The target is a GP-PDE domain-containing protein from saccharomyceta, possibly a single domain of it.

Target sequence: MDTYAVELNSFVDTVLTKVYDLGTGRNMIFSSFNPDICLLLSFKQPSIPILFLSDAGTSPVGDIRASSLQEAIRFSSRWNLLGVVSAAEPLVTCPRLIRVVKESGLVCVSYGTLNNNPAMVARQAKEGIDAVIVDSVLAIRKELTAAQQKAGEQGPVIEVPQVVATANGQNGVKTNGHA

Its site combines exposed strand edges with the faces of neighboring helices. A 75-residue minibinder lies against it.

Starting binder: MSKEKLKIILELIRKGKIRTIILDDDEDDISDEDLEEIEKEAKKYGVAAILPIDKKSKNGINIHIFRPFKDDDDD

Computed backbone of the complex, before any changes:
């Protein structure tokens, strides 16, 4: 009966109505992990720029557009979005990726707790990152990622088992079989 | 905001070598006093913008609302 697209369209309309009530201005940018929300915002209004949030493949997601940084670049360029907000870890690991994003004509931004470390921010800045988002709370990135993957299931919960008992980087035990 | 979070932000301004920092924490309202201290340090170290986020929506859309610096920078 109801489709995902109808519910999503109504949600975006509700948000845009609230933004108009706030007296929308040139001082706003939207961002979303959901590529369909980015598209709806792009179709429904021309004034407020849109950044596509992507964890750049650091966790499994079902949407190919959100599955890697390259797919995020392709999607954002195709739809003339302002740019990409990537998880910082891939950009710190391979700073050349920042140049790839920018050479594709996109603004490059990063998020994540690595951005609390000035050396990690400086590495990204050296390669020309346009901005960094500073997470001042310790778990916000995990909650955002979990909410994106589990939309409609439960409230934000930290479910990814970066096992708290192990100090070494043993990854979570659960692998998604679906891609 | 907590004193620990403020110290992190100020250290990023001093050492991050980044032009633009976006503050992503809508549960810790930034007091006017803290924001003023952040803005003063940002101007001292040449950070072009500090952009507090005012998130009004979860599970879908983030709204990043920029608060302009008191300085005139329209040129």
């Amino acid at each position: 009966m109801d489709t995902y697209a109808v519910e999503l369209n109504s949600f975006v309309d509700t948000v845009l109505t609230k933004v108009y009530d706030l007296g929308t201005g040139r001082n706003m940018i939207f961002s979303s992990f959901n590529p369909d929300i980015c598209l709806l915002l792009s179709f429904k209004q021309p004034s407020i720029p849109i950044l596509f949030l992507s964890d750049a493949g650091t966790s499994p997601v079902g949407d190919i557009r959100a599955s890697s940084l390259q797919e995020a670049i392709r999607f954002s360029s195709r739809w003339n979005l302002l740019g990409v907000v990537s998880a910082a870890e891939p950009l710190v690991t391979c700073p050349r990726l920042i140049r790839v994003v920018k050479e594709s004509g996109l603004v490059c931004v990063s998020y994540g707790t690595l951005n609390n470390n000035p050396a990690m921010v400086a590495r990204q800045a050296k390669e020309g990152i346009d901005a960094v988002i500073v997470d001042s709370v310790l778990a916000i990135r995990k909650e955002l990622t979990a909410a994106q993957q589990k939309a409609g299931e439960q409230g934000p919960v930290i479910e990814v088992p970066q096992v708290v008992a192990t100090a070494n980087g043993q990854n979570g035990v659960k692998t998604n079989g679906h891609a | 905001m907590s004193k620990e979070k403020l110290k992190i932000i100020l250290e990023l301004i001093r050492k991050g070598k980044i032009r633009t920092i976006i503050l992503d924490d809508d549960e810790d309202d930034i007091s006017d006093e803290d924001l003023e201290e952040i803005e003063k340090e940002a101007k001292k170290y040449g950070v072009a913008a500090i952009l507090p986020i005012d998130k009004k929506s979860k599970n879908g859309i983030n709204i990043h609302i920029f608060r302009p610096f008191k300085d005139d920078d329209d040129d």

All structures and binding effects here are computational predictions, and none comes from experiment. Every mutation is made in the binder and judged against the working design, the best so far, which changes only where stated.

## Design 1: position 11

Is leucine in place of Glu11 predicted to give the better binder? This first-helix glutamate only grazes target Pro118.

Result: No, it is predicted worse, with no reliable pose. A mostly exposed position may suit a charged side chain better than a hydrophobic one.

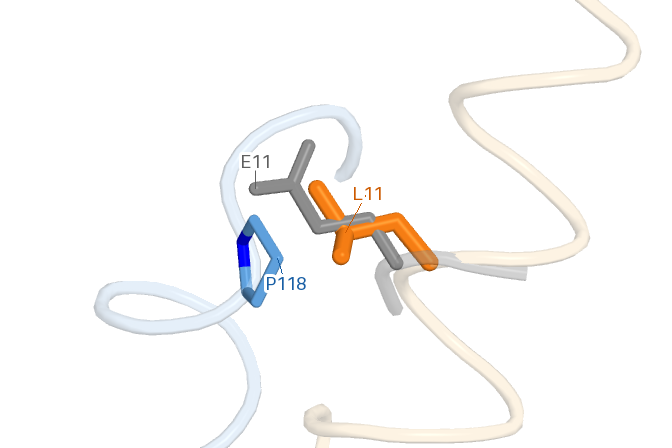
Leucine in place of Glu11 near target Pro118, with the old side chain gray, the new one orange and target residues blue. Throughout, dashed lines are the polar contacts of just the one model drawn; the text counts only contacts that most of the models share.

## Design 2: position 18

Claim: methionine in place of Ile18 is predicted to improve binding. This loop isoleucine rests on target Val121, Ala125 and Val132. Agree or disagree?

Result: Disagree; predicted binding is worse and the placement uncertain. Flexible methionine may fit this hydrophobic patch less snugly than branched isoleucine.

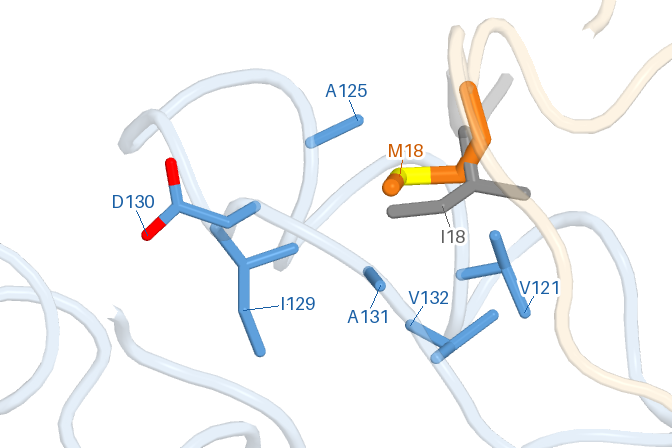
Methionine in place of Ile18, with target Val121, Ala125 and Val132.

## Design 3: position 18

Consider phenylalanine in place of Ile18, on that same patch. Does it raise, lower or preserve predicted binding?

Result: It sharply lowers predicted binding, and no dependable pose emerges. Since methionine also loses, shape probably matters as well as hydrophobicity.

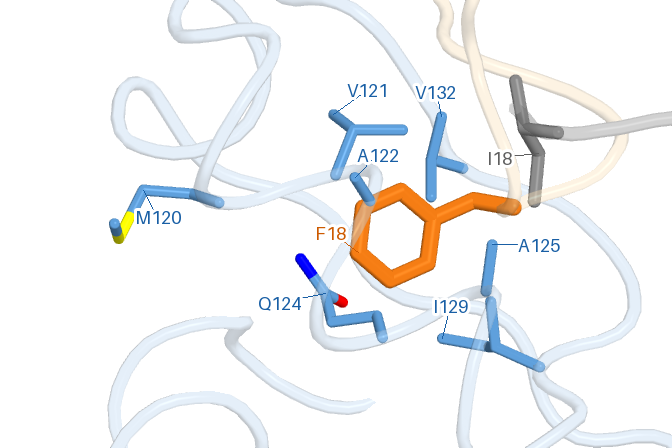
Phenylalanine in place of Ile18, laid onto the earlier pose, with target Val121, Ala125 and Val132.

## Design 4: position 16

Is leucine in place of Gly16 predicted to bind better? This loop glycine forms a backbone hydrogen bond with target Ala122.

Result: No, it is predicted far worse and cannot be placed confidently. A side chain may crowd the close approach or strain the turn.

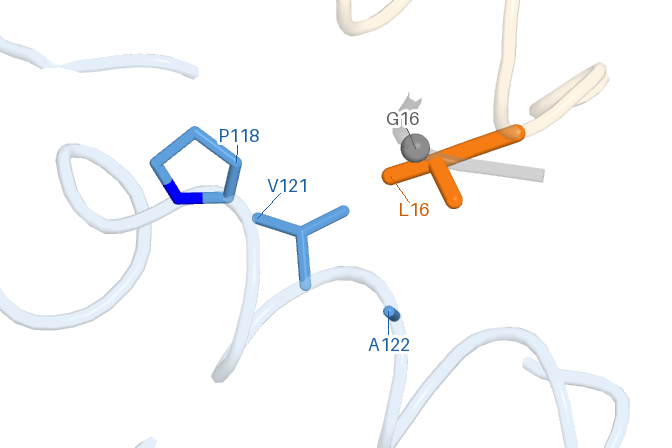
Leucine in place of Gly16, with target Pro118, Val121 and Ala122.

## Design 5: positions 12 and 19

Claim: isoleucine in place of Leu12, with lysine in place of Arg19, gives better predicted binding. Helical Leu12 touches target Asn115, Asn116, Pro118, Val121 and Val134; loop residue Arg19 makes no lasting contact. Agree or disagree?

Result: Agree; it is predicted better and becomes the working design. Ile12 trades Asn115 for Asn117 and keeps the rest, while Lys19 stays clear of the target. Isoleucine may fit better, but neither mutation is tested alone.

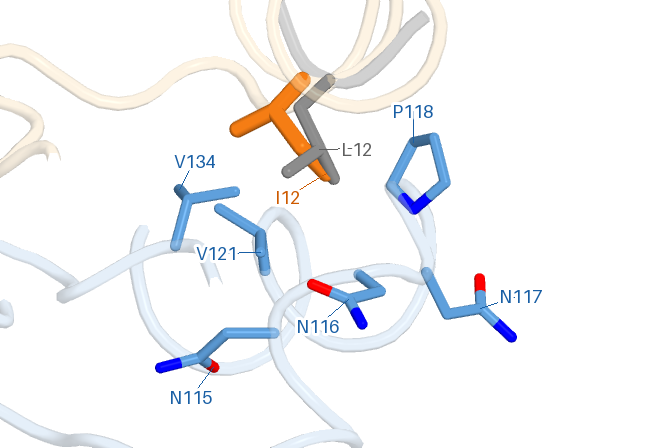
Isoleucine in place of Leu12, with target Asn115, Asn116, Asn117, Pro118, Val121 and Val134.

## Design 6: position 64

Consider tyrosine in place of His64. This third-strand histidine pairs backbones with target Ile29, leans on it and hydrogen-bonds to target Ser31. Does predicted binding rise, fall or hold?

Result: Predicted binding falls steeply, leaving no trustworthy pose. The larger ring may be unable to reproduce histidine's hydrogen bond.

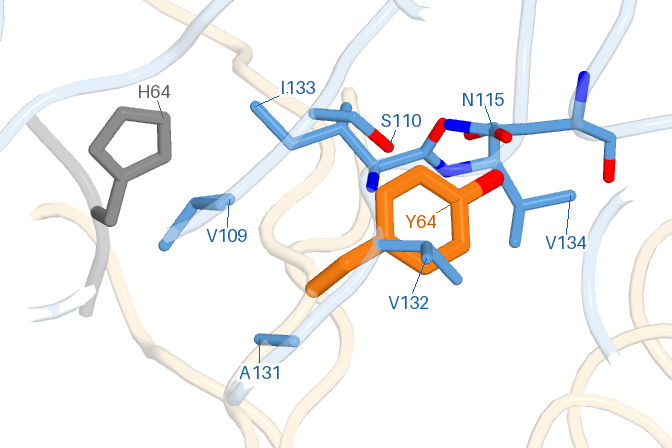
Tyrosine in place of His64, laid onto the earlier pose, with target Val109, Ala131 and Ile133.

## Design 7: position 12

Is glutamate in place of Ile12 predicted to bind better? The isoleucine contacts target Asn116, Asn117, Pro118, Val121 and Val134.

Result: No, it is predicted far worse, with no settled pose. Burying a charge against proline and valines is probably costly.

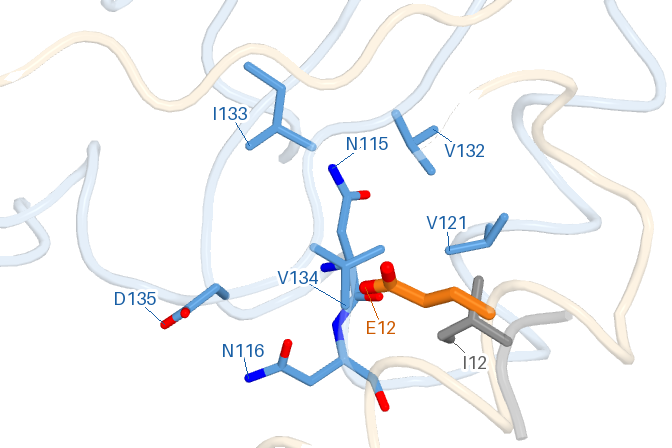
Glutamate in place of Ile12, laid onto the earlier pose, with target Asn116, Val121 and Val134.

## Design 8: position 62

Claim: glutamine in place of Asn62 is predicted to improve binding. This third-strand asparagine hydrogen-bonds to target Ser31 through both backbone and side chain. Agree or disagree?

Result: Agree; it is predicted better and is carried forward. The pose shifts, and Gln62 bonds through its backbone to target Ser32, replacing binder Gly60 in that role, and touches target Ile158. Binder Lys56 gains target Phe11 and Val15, while binder Ile61 trades Val15 for Leu8. The benefit may come from this wider repacking.

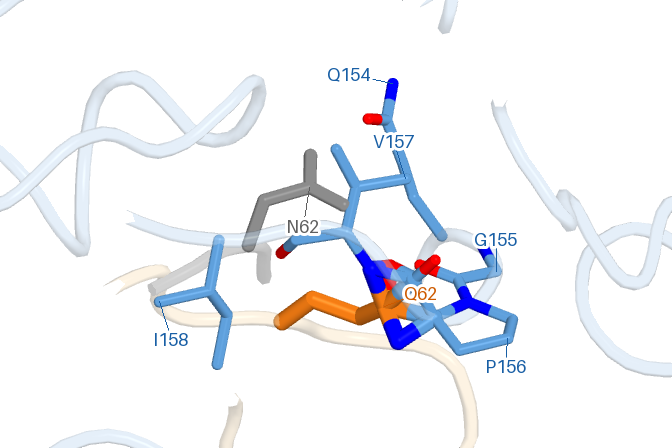
Glutamine in place of Asn62, with the old binder laid onto the new pose, near target Pro156, Val157 and Ile158.

## Design 9: position 16

Consider alanine in place of Gly16, whose backbone bonds to target Ala122. Does it raise, lower or preserve predicted binding?

Result: It lowers predicted binding. Ala16 touches target Val121 and Ala122, but the hydrogen bond disappears, and in the shifted pose binder Lys15 leaves target Pro118. Even a methyl group seems too much.

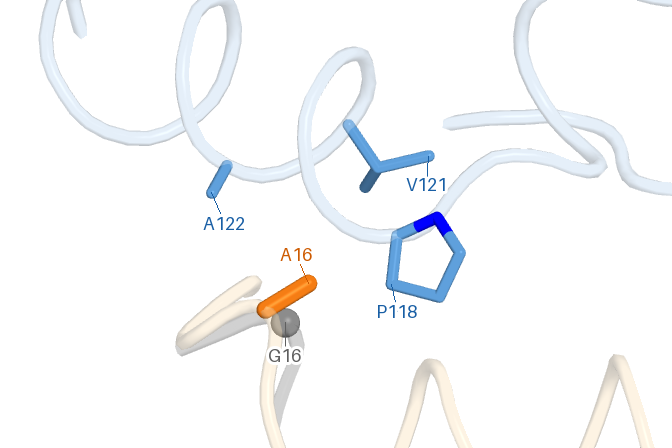
Alanine in place of Gly16, with target Pro118, Val121 and Ala122.

## Design 10: positions 57 and 59

Is arginine in place of Ser57, with methionine in place of Asn59, predicted to bind better? Second-strand Ser57 brushes target Phe11, and loop residue Asn59 brushes target Glu7.

Result: No, it is predicted far worse, in a different pose. Met59 lies against Phe11, and Arg57 finds no steady partner. The larger side chains may disturb the docking, though their effects cannot be separated.

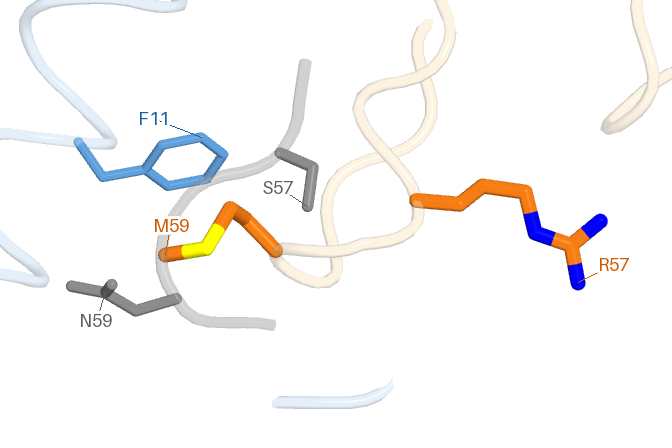
Arginine in place of Ser57 and methionine in place of Asn59, with the old binder laid onto the new pose, near target Phe11.

## Design 11: position 11

Claim: tryptophan in place of Glu11, which just reaches target Pro118, gives better predicted binding. Agree or disagree?

Result: Disagree; it is predicted far worse, with an unresolved pose. Aromatic rings often stack on proline, but as with leucine, losing the surface charge may outweigh any packing.

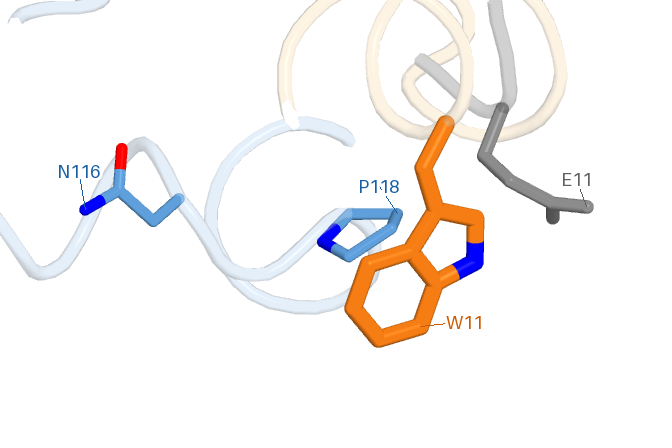
Tryptophan in place of Glu11, with target Asn116 and Pro118.

## Design 12: position 49

Consider isoleucine in place of Ala49, a second-strand residue with no stable target contact. Does predicted binding rise, fall or hold?

Result: Predicted binding rises, and this becomes the working design. The pose shifts, but Ile49 also stays off the target, so contacts do not explain the gain. Isoleucine favors strands and may steady the binder's fold.

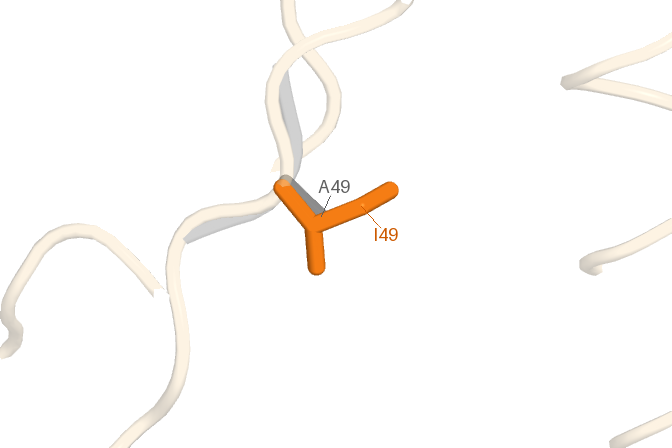
Isoleucine in place of Ala49, with no target residue close enough to draw.

## Design 13: position 16

With Ile49 present, is alanine in place of Gly16 predicted to bind better? The glycine still bonds to target Ala122.

Result: No, it is predicted far worse. The pose shifts, and Ala16 again exchanges that bond for contact with target Val121 and Ala122. The apparent need for glycine holds in both backgrounds.

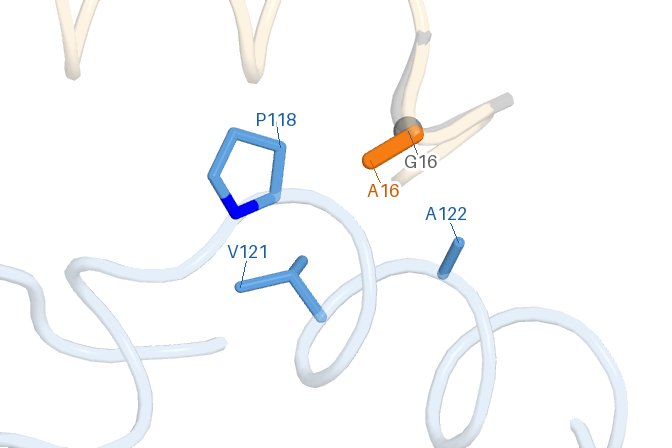
Alanine in place of Gly16, with the old binder laid onto the new pose, near target Pro118, Val121 and Ala122.

## Design 14: position 5

Claim: aspartate in place of Lys5 is predicted to improve binding. This first-helix lysine forms a salt bridge with target Asp135. Agree or disagree?

Result: Disagree; predicted binding is far worse. Asp5 touches target Ser136 instead, and the pose shifts, taking binder Lys56 and Lys58 off target Phe11. Reversing the charge removes the bridge and probably adds repulsion.

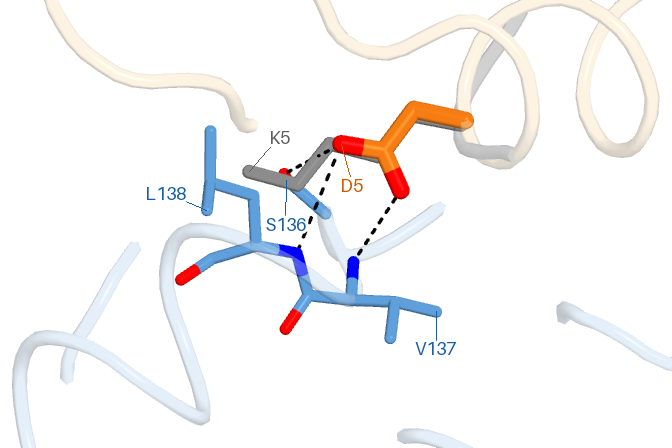
Aspartate in place of Lys5, with the old binder laid onto the new pose, near target Ser136, Val137 and Leu138.

## Design 15: positions 12 and 62

Consider leucine in place of Ile12, with serine in place of Gln62. Ile12 sits on the target patch around Pro118 and Val121; Gln62 bonds to target Ser32 and now leans on target Arg141. Does predicted binding rise, fall or hold?

Result: Predicted binding drops greatly. In a shifted pose, Leu12 exchanges target Asn116 and Asn117 for Asn115, and Ser62 hydrogen-bonds to target Ser31 and Arg141. Binder Lys56 loses target Phe11 and Val15. Undoing the earlier repacking may be the cost, but neither mutation can be singled out.

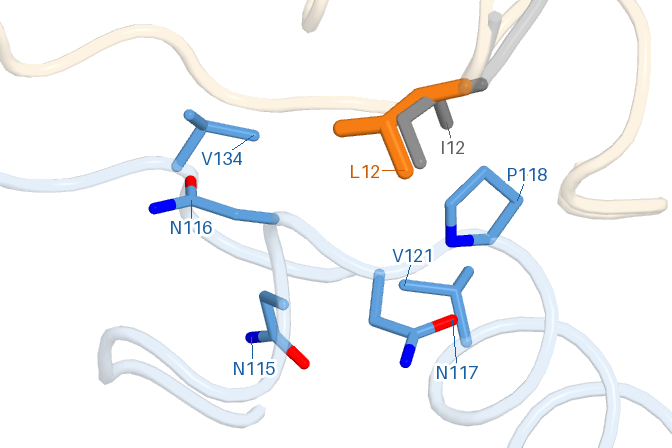
Leucine in place of Ile12, with the old binder laid onto the new pose, near target Asn115, Pro118, Val121 and Val134.

## Design 16: position 20

Is alanine in place of Thr20 predicted to bind better? This first-strand threonine touches target Ala131 and pairs backbones with target Val132.

Result: No, it is predicted far worse, although Ala20 keeps both interactions. The pose shifts, breaking the bridge from binder Lys5 to target Asp135, while binder Lys19 pairs with target Asp130 but nears target Lys102. Branched threonine may hold the strand in shape better.

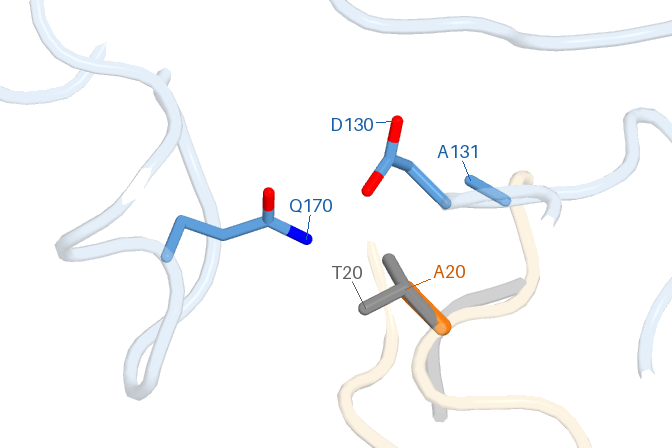
Alanine in place of Thr20, with target Asp130 and Ala131.

## Design 17: position 8

Claim: leucine in place of Ile8, a first-helix residue resting on target Asn116, gives better predicted binding. Agree or disagree?

Result: Disagree; it is predicted worse. The pose shifts, yet Leu8 still touches Asn116, so the contacts leave the loss unexplained.

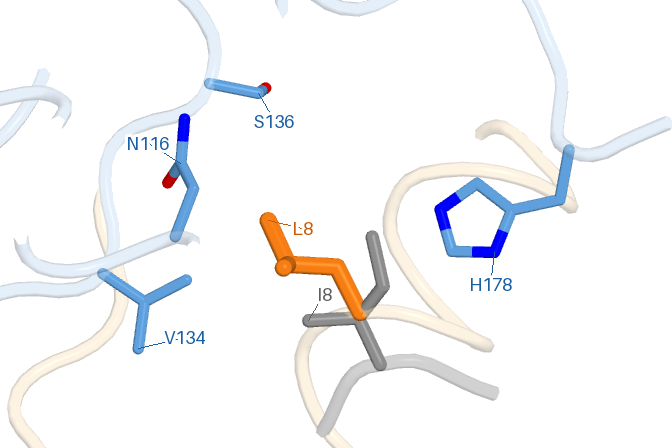
Leucine in place of Ile8, with target Asn116, Val134 and Ser136.

## What the target wants

Design 12 is the best overall, carrying Ile12, Lys19, Ile49 and Gln62. It is predicted to bind far better than the starting binder, with a confidently modelled interface.

Final binder: MSKEKLKIILEIIRKGKIKTIILDDDEDDISDEDLEEIEKEAKKYGVAIILPIDKKSKNGIQIHIFRPFKDDDDD

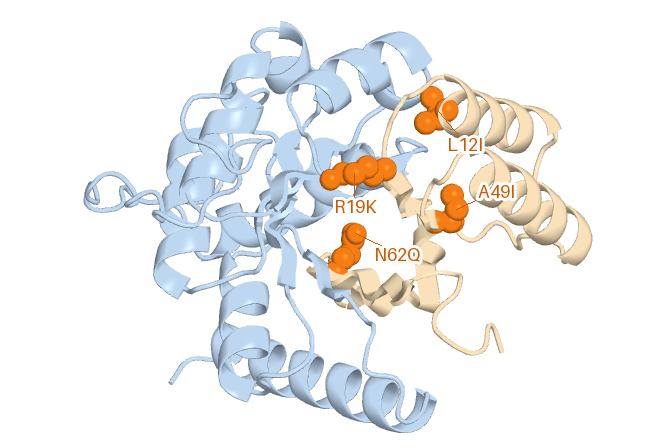
The final complex, with the target pale blue, the binder pale orange and side chains that differ from the start as orange spheres.

The predictions favor pairing with two target strand edges. Binder Thr20, Ile22 and Asp24 follow target Val132 and Val134. Binder Gln62, His64 and Phe66 follow target Ser32, Ser31 and Ile29, a register shifted from the start. Glutamine is favored at 62, and histidine over tyrosine at 64.

Hydrophobic packing flanks these strands in the model. Binder Ile12 and Ile18 cover the patch around target Val121, while binder Ile61 and Ile63 meet target Phe11 and Ile37. The predictions also favor isoleucine at 8, glycine at 16, lysine at 5 opposite target Asp135, and branched, strand-forming residues at 20 and 49.

They disfavor acidic residues at 5 or 12, alanine or leucine at 16, longer or aromatic side chains at 18, hydrophobic replacements at 11, and enlarging 57 and 59 together.